Biochemist: The target is TPD1 protein homolog 1-like from Myrtoideae, possibly a single domain: MAVFSHRRLVLHGSSSECTNRDISISQSRDSSSSGIPQFIVQIVNTCAAPRCSPSGIHLHCGWFASARVVNPRRFKRLSYDDCLVNGGEALNPSQIVRFTYSNSFMYPLVFKYAKFC

The starting design is an 88-residue minibinder: NLEKILKKIQNKLLYIQDKFNEIIYEMIYGDDDDDDDDYYDAFNANGGGGGSKKTIIKLLKALLALLFAILVIIEIIIEIIRRREERQ

Backbone model:
Amino acid sequence: MAVFSHRRLVLHGSSSECTNRDISISQSRDSSSSGIPQFIVQIVNTCAAPRCSPSGIHLHCGWFASARVVNPRRFKRLSYDDCLVNGGEALNPSQIVRFTYSNSFMYPLVFKYAKFC
Amino acid sequence: NLEKILKKIQNKLLYIQDKFNEIIYEMIYGDDDDDDDDYYDAFNANGGGGGSKKTIIKLLKALLALLFAILVIIEIIIEIIRRREERQ
């Protein structure tokens, strides 16, 4: 029984600065839907250094569109291949931004840029 | 040419969809106290109250779905054009 209690929360150990690798983006399909597929997205800051949190986080999102309403304060399309996370506000350590969208396929949401202090 | 025109139309329609998303979100969850929209769909909020706002939200959701369907069609057409040009 391997318990990964505290080590799981510290991915890179002793780094004192946040980097783009500390912004974790994950998606999963909700297989329970009977219509247009629904995807659950989670964006989390895994940075252990609390000096300041990344803000103005943008993702590559292609021609992002959703058949269902998405909370624009959590995730908002600005233009082609440019989507804003958390309304541009800082994503604090261990904070999770979660939202769902509906489309026939999963968009590859990839970190684009952010302001790191 | 046709691909360029379709991409301009696609960009305009996506902008309109973004505005519909904002409007519908504000109508459903737009008070100061409702911050968590992932738990409830508009159909799950059966408050039993007045039907006019519920009807308007349903109409706006239908318009959002129609706009989404148009965007899918445009994407398919652009992909067909792109595949025909891959032969160069």

How does it sit?

Structural biologist: Its first helix runs along the target's W63, R77 and the loop from V69 to P72. Its third helix meets target A65 to R68, and an acidic loop reaches target R73 and R74. All structures and binding effects here are computed estimates, untested by experiment.

Biochemist: The first step mutates the binder from Y to K at position 25 and D to N at position 41. Y25 lies against target V69, N71 and P72, hydrogen bonding to N71; D41 has no steady contact. Does the variant retain, exceed or fall short of the starting binding?

Structural biologist: It is predicted to fall far short, with no reliable placement. Losing the ring against that loop is a plausible cause, though the mutations are not separated.

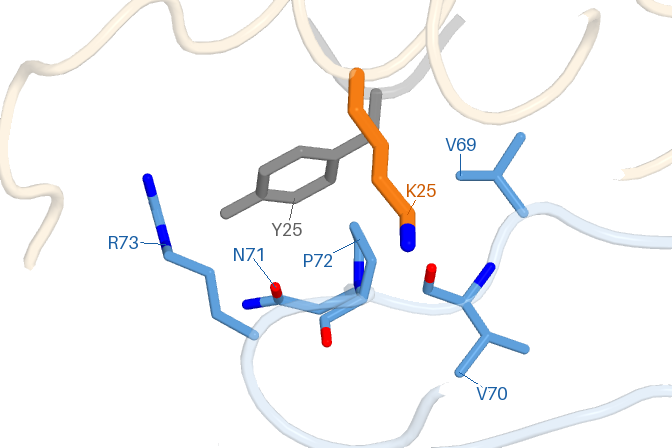
Y to K at position 25, overlaid on the earlier pose, with the old side chain gray, the new orange and target V69 to R73 blue. Only one of the repeated predictions is pictured each time, with dashes for its possible hydrogen bonds; a bond that most other predictions lack is treated as absent in the text.

Biochemist: Next come I to L at position 24, which touches target V69, and L to I at position 59, which has no lasting contact. Is affinity enhanced?

Structural biologist: No, predicted affinity is comparable. L24 still meets V69, so either greasy side chain seems to serve, although binder D35 loses its salt bridge to target R73. The start remains our working design.

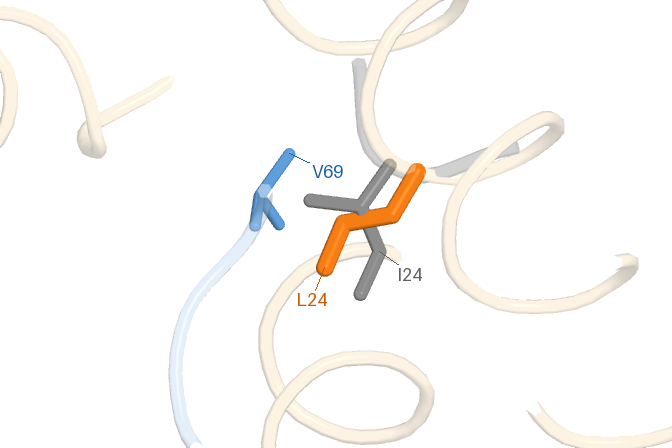
I to L at position 24, beside target V69.

Biochemist: Binder E22 touches target P72 and pairs with K76. With E to R at position 22 and D to Q at position 41, how would the binder fare?

Structural biologist: Likely far worse, and no dependable pose emerges. Arginine probably replaces attraction to K76 with repulsion.

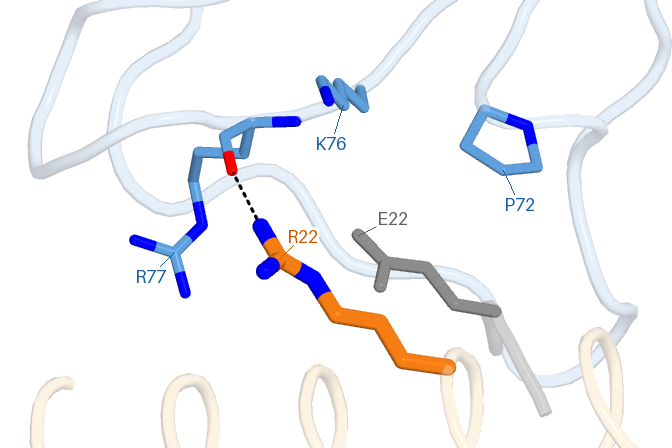
E to R at position 22, with target P72, K76 and R77.

Biochemist: Take K to E at position 7 and L to I at position 14. K7 grazes target W63, while L14 rests on W63 and R77. Is binding retained?

Structural biologist: It falls far short in the prediction, leaving the placement uncertain. Isoleucine's branch near the backbone may fit poorly, or the charge reversal may hurt.

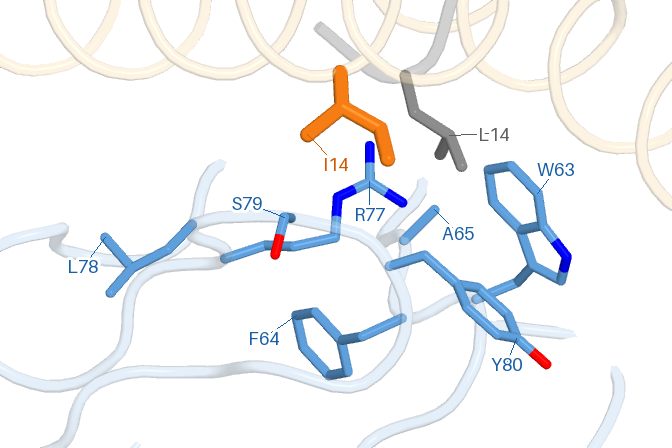
L to I at position 14, near target W63 and R77.

Biochemist: Do E to Y at position 22 and D to I at position 36 enhance affinity? Those acids pair with target K76 and R74, respectively.

Structural biologist: No, modelled affinity is greatly diminished, with no convincing arrangement. Removing both acids probably costs useful attraction to this basic patch.

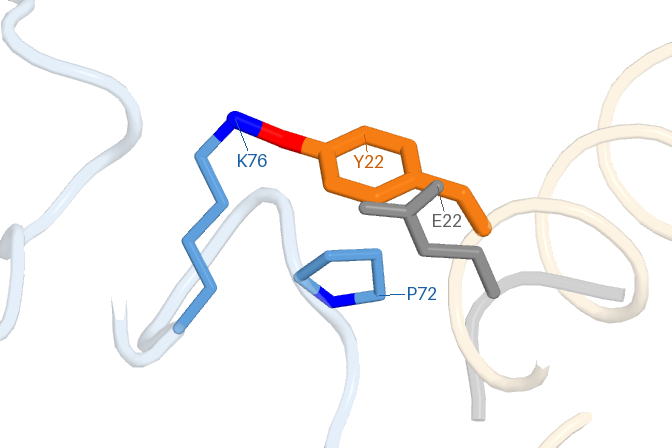
E to Y at position 22, with target P72 and K76.

Biochemist: Suppose the binder carries L to A at position 14, against target W63 and R77, and L to F at position 64, against R68. How would it fare?

Structural biologist: Likely better, and this becomes the working design. A14 touches target R77 and makes a backbone hydrogen bond to it, while binder F64 covers target A67, R68 and V69. Binder Q17 switches its hydrogen bond from target S66 to R77, Q10 and N11 gain contacts with target W63, and D35 loses its bridge. A smaller residue may let the helix settle while the ring covers more loop, but neither earns the credit alone.

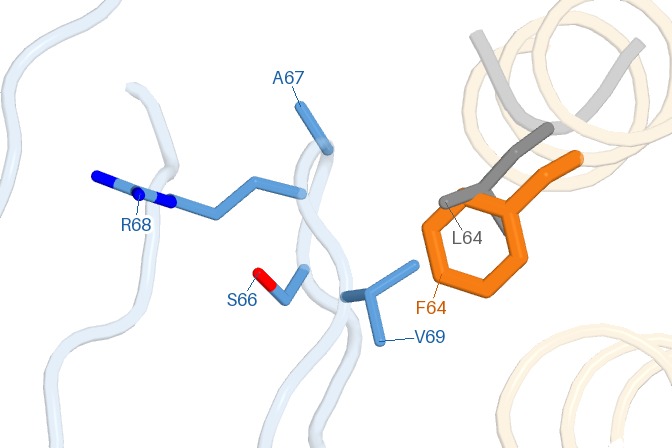
L to F at position 64, beside target S66 to V69.

Biochemist: Now consider F to Y at position 64 and F to V at position 68. The first ring covers target A67 to V69, the second A65 to A67 and N103. How does binding compare with the working design?

Structural biologist: It is expected to fall far short, and the pose is unresolved. The added hydroxyl may be awkward to bury, or valine may cover too little.

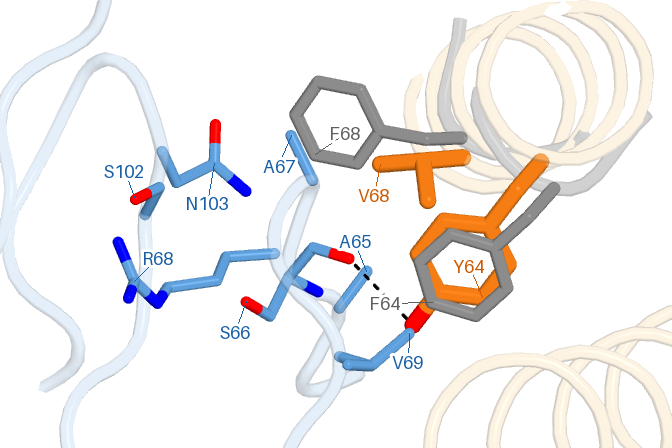
F to Y at position 64 and F to V at position 68, with target A65 to V69 and N103.

Biochemist: Does pairing F to V at position 68 with A to G at position 14, beside target R77, enhance affinity?

Structural biologist: No, predicted affinity drops sharply. V68 loses target A65 and N103. G14 keeps the backbone bond but stops packing against R77, and binder Q17 loses its bond there too. Both replacements may be too small, and glycine can also loosen a helix.

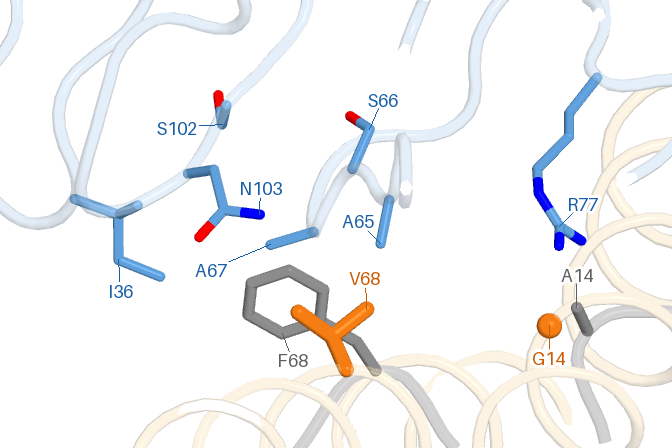
F to V at position 68 and A to G at position 14, with target A65 to A67, R77 and N103.

Biochemist: How would Q to Y at position 17 and E to K at position 75 fare? Q17 hydrogen bonds to target R77; E75 only brushes W63, F105 and Y107.

Structural biologist: Likely far worse, without a trustworthy pose. Tyrosine might crowd R77, but there are no contacts to show which mutation matters.

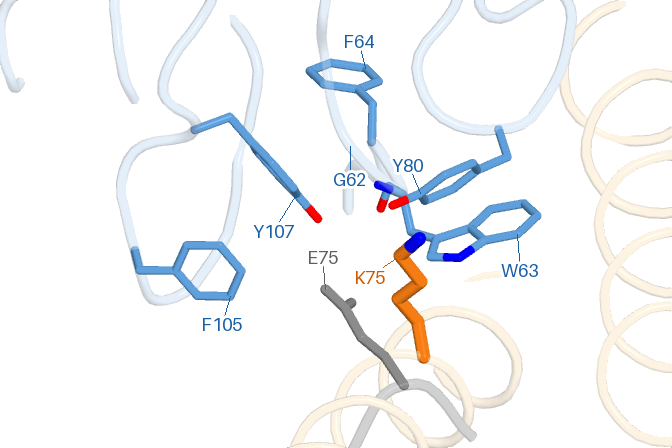
E to K at position 75, overlaid on the earlier pose, near target W63, F105 and Y107.

Biochemist: Next are D to P at position 18 and Y to R at position 25. D18 forms a salt bridge with target R77, and Y25 meets V69, N71 and P72. Is binding retained?

Structural biologist: Computed binding falls far short, with no settled placement. Proline removes the acid and probably disrupts the helix, while position 25 again loses its ring.

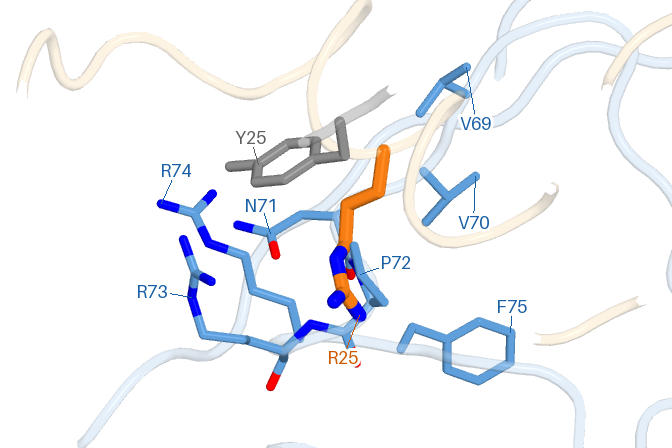
Y to R at position 25, overlaid on the earlier pose, beside target V69 to F75.

Biochemist: Do Q to E at position 10 and F to L at position 64 enhance affinity? Q10 touches and hydrogen bonds to target W63; the ring spans A67 to V69.

Structural biologist: No, predicted affinity is diminished. E10 keeps the packing without the bond, and L64 misses A67. Those losses apparently outweigh new contacts from binder Q17 to target S66 and binder E75 to target W63.

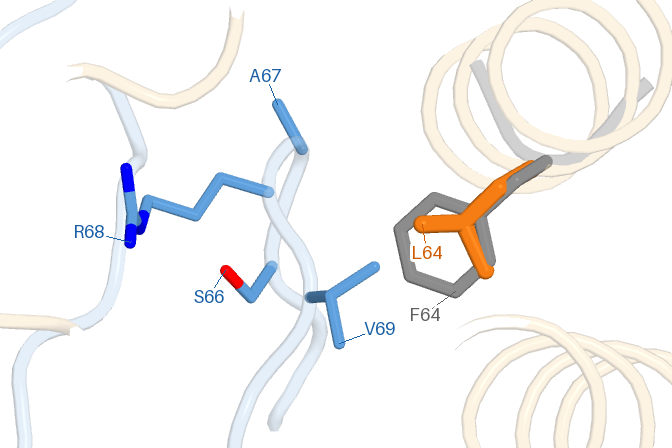
F to L at position 64, beside target S66 to V69.

Biochemist: What would happen with L to T at position 59 and I to Q at position 77? Neither binder residue consistently touches the target.

Structural biologist: Binding would likely be on par. Neither replacement makes steady contact either, which probably explains the tolerance. The working design stays.

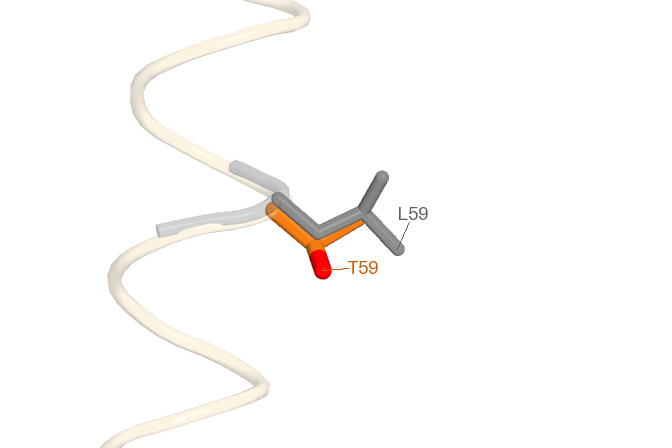
L to T at position 59, with no target residue close enough to draw.

Biochemist: Consider E to D at position 22 and F to Y at position 68. In the working design, E22 only rests on target P72, while F68 meets A65 to A67 and N103. Where does binding stand?

Structural biologist: It is predicted to exceed the working design's, so both mutations carry forward. The pose shifts: D22 pairs with target K76, and Y68 hydrogen bonds to N103 while still covering A65 to A67. Binder N11 slips off target W63. Either new polar contact could explain the gain.

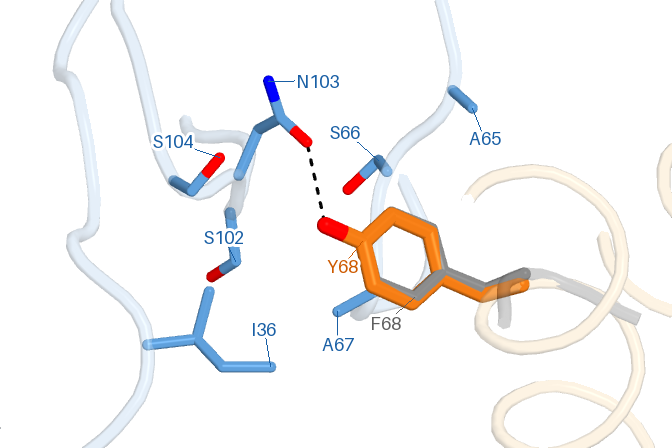
F to Y at position 68, with target A65 to A67 and N103.

Biochemist: Is affinity enhanced by Q to M at position 10, against target W63, together with Y to F at position 68, which bonds to N103?

Structural biologist: No, it is computed to be comparable, and neither is kept. M10 and F68 preserve the packing, binder K7 and N11 gain target W63, and Q17 loses target R77. The hydroxyl at 68 seems dispensable, unless methionine compensates.

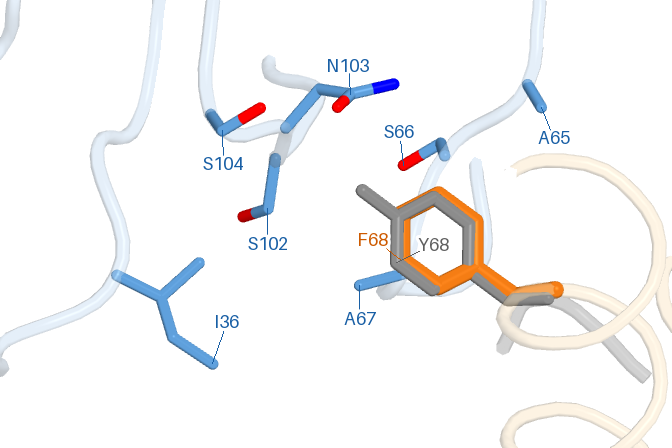
Y to F at position 68, with target A65 to A67 and N103.

Biochemist: Binder N11 and E75 both skim target W63. How would N to D at position 11 and E to S at position 75 fare?

Structural biologist: Likely on par, so neither carries forward. D11 gains a salt bridge to target R77, S75 remains marginal, and binder K7 and L71 pick up target W63 and A65. The contacts don't explain the absence of a gain.

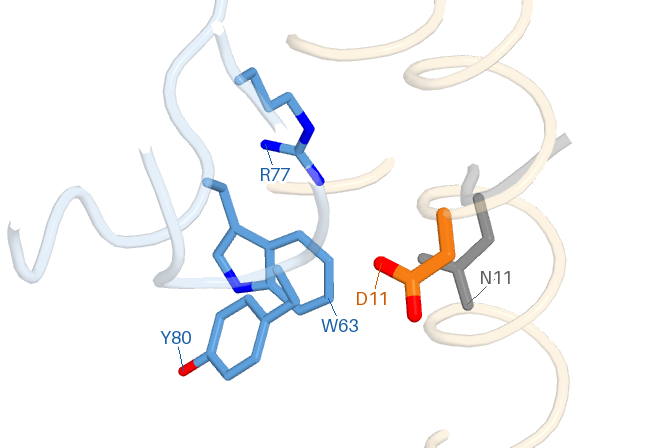
N to D at position 11, with target W63, R77 and Y80.

Biochemist: Take Q to Y at position 10 alone, where glutamine leans on target W63. Does it match, exceed or trail the working design?

Structural biologist: It exceeds it in predicted binding and is kept. The pose shifts, with Y10 against target W63 and Y80 and hydrogen bonded to the backbone of target F64. Binder K7 gains target W63 and Y80, and N11 gains S79, while binder Y25 loses target V69. This gain belongs to one mutation, probably because tyrosine combines aromatic packing with a polar anchor.

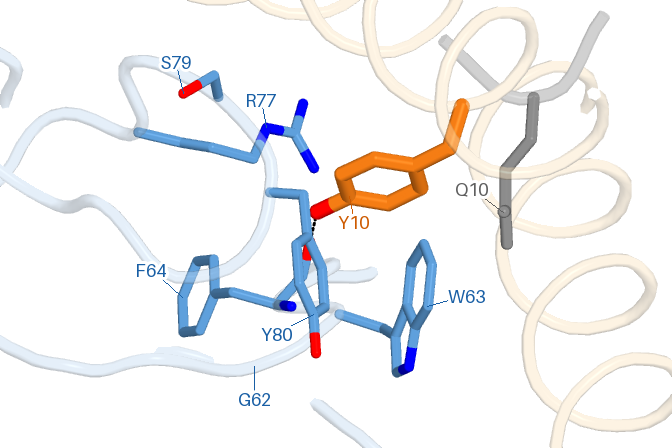
Q to Y at position 10, with target W63, F64 and Y80.

Biochemist: Do Y to E at position 29 and L to F at position 71 enhance affinity? Y29 has no stable contact, and L71 touches target A65.

Structural biologist: No, expected affinity is comparable, so the working design stands. E29 pairs with target R73, F71 reaches A65 and R77, and packing grows elsewhere. Binder A14 loses its backbone bond to R77, which may offset those gains.

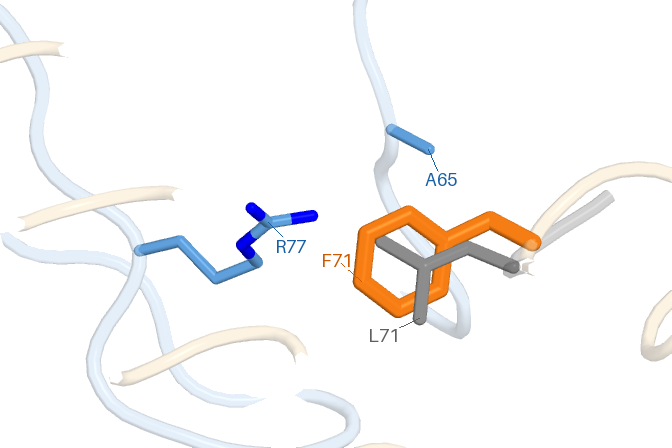
L to F at position 71, with target A65 and R77.

Biochemist: Which design is best overall?

Structural biologist: The one carrying Y10, A14, D22, F64 and Y68, predicted to bind far better than the start, with a confidently modelled interface: NLEKILKKIYNKLAYIQDKFNDIIYEMIYGDDDDDDDDYYDAFNANGGGGGSKKTIIKLLKALFALLYAILVIIEIIIEIIRRREERQ

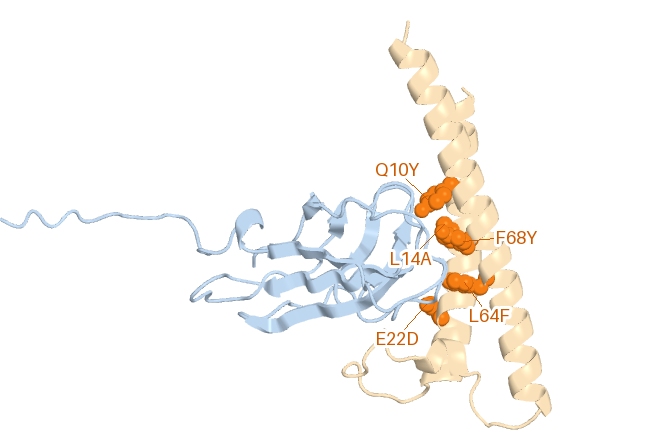
The final complex, with the target pale blue, the binder pale orange and side chains that differ from the start as orange spheres.

Biochemist: What does this target want from a binder?

Structural biologist: The predictions favor aromatic rings along its loops. The clearest case is tyrosine at 10, against target W63 and Y80. Paired mutations also support phenylalanine at 64 over target A67 to V69, phenylalanine or tyrosine at 68 over A65 to A67, and tyrosine at 25 beside N71 and P72. Around target R77, they favor alanine at 14, glutamine at 17 and aspartate at 18, with acids at 22 and 36 facing target K76 and R74.

Though the evidence comes from pairs, they disfavor shrinking the rings at 64 and 68, placing positive charges at 22 or 25, and putting glycine or proline into the first helix's binding face. Binder positions 59 and 77 appear tolerant, and extra salt bridges do not necessarily improve predicted binding.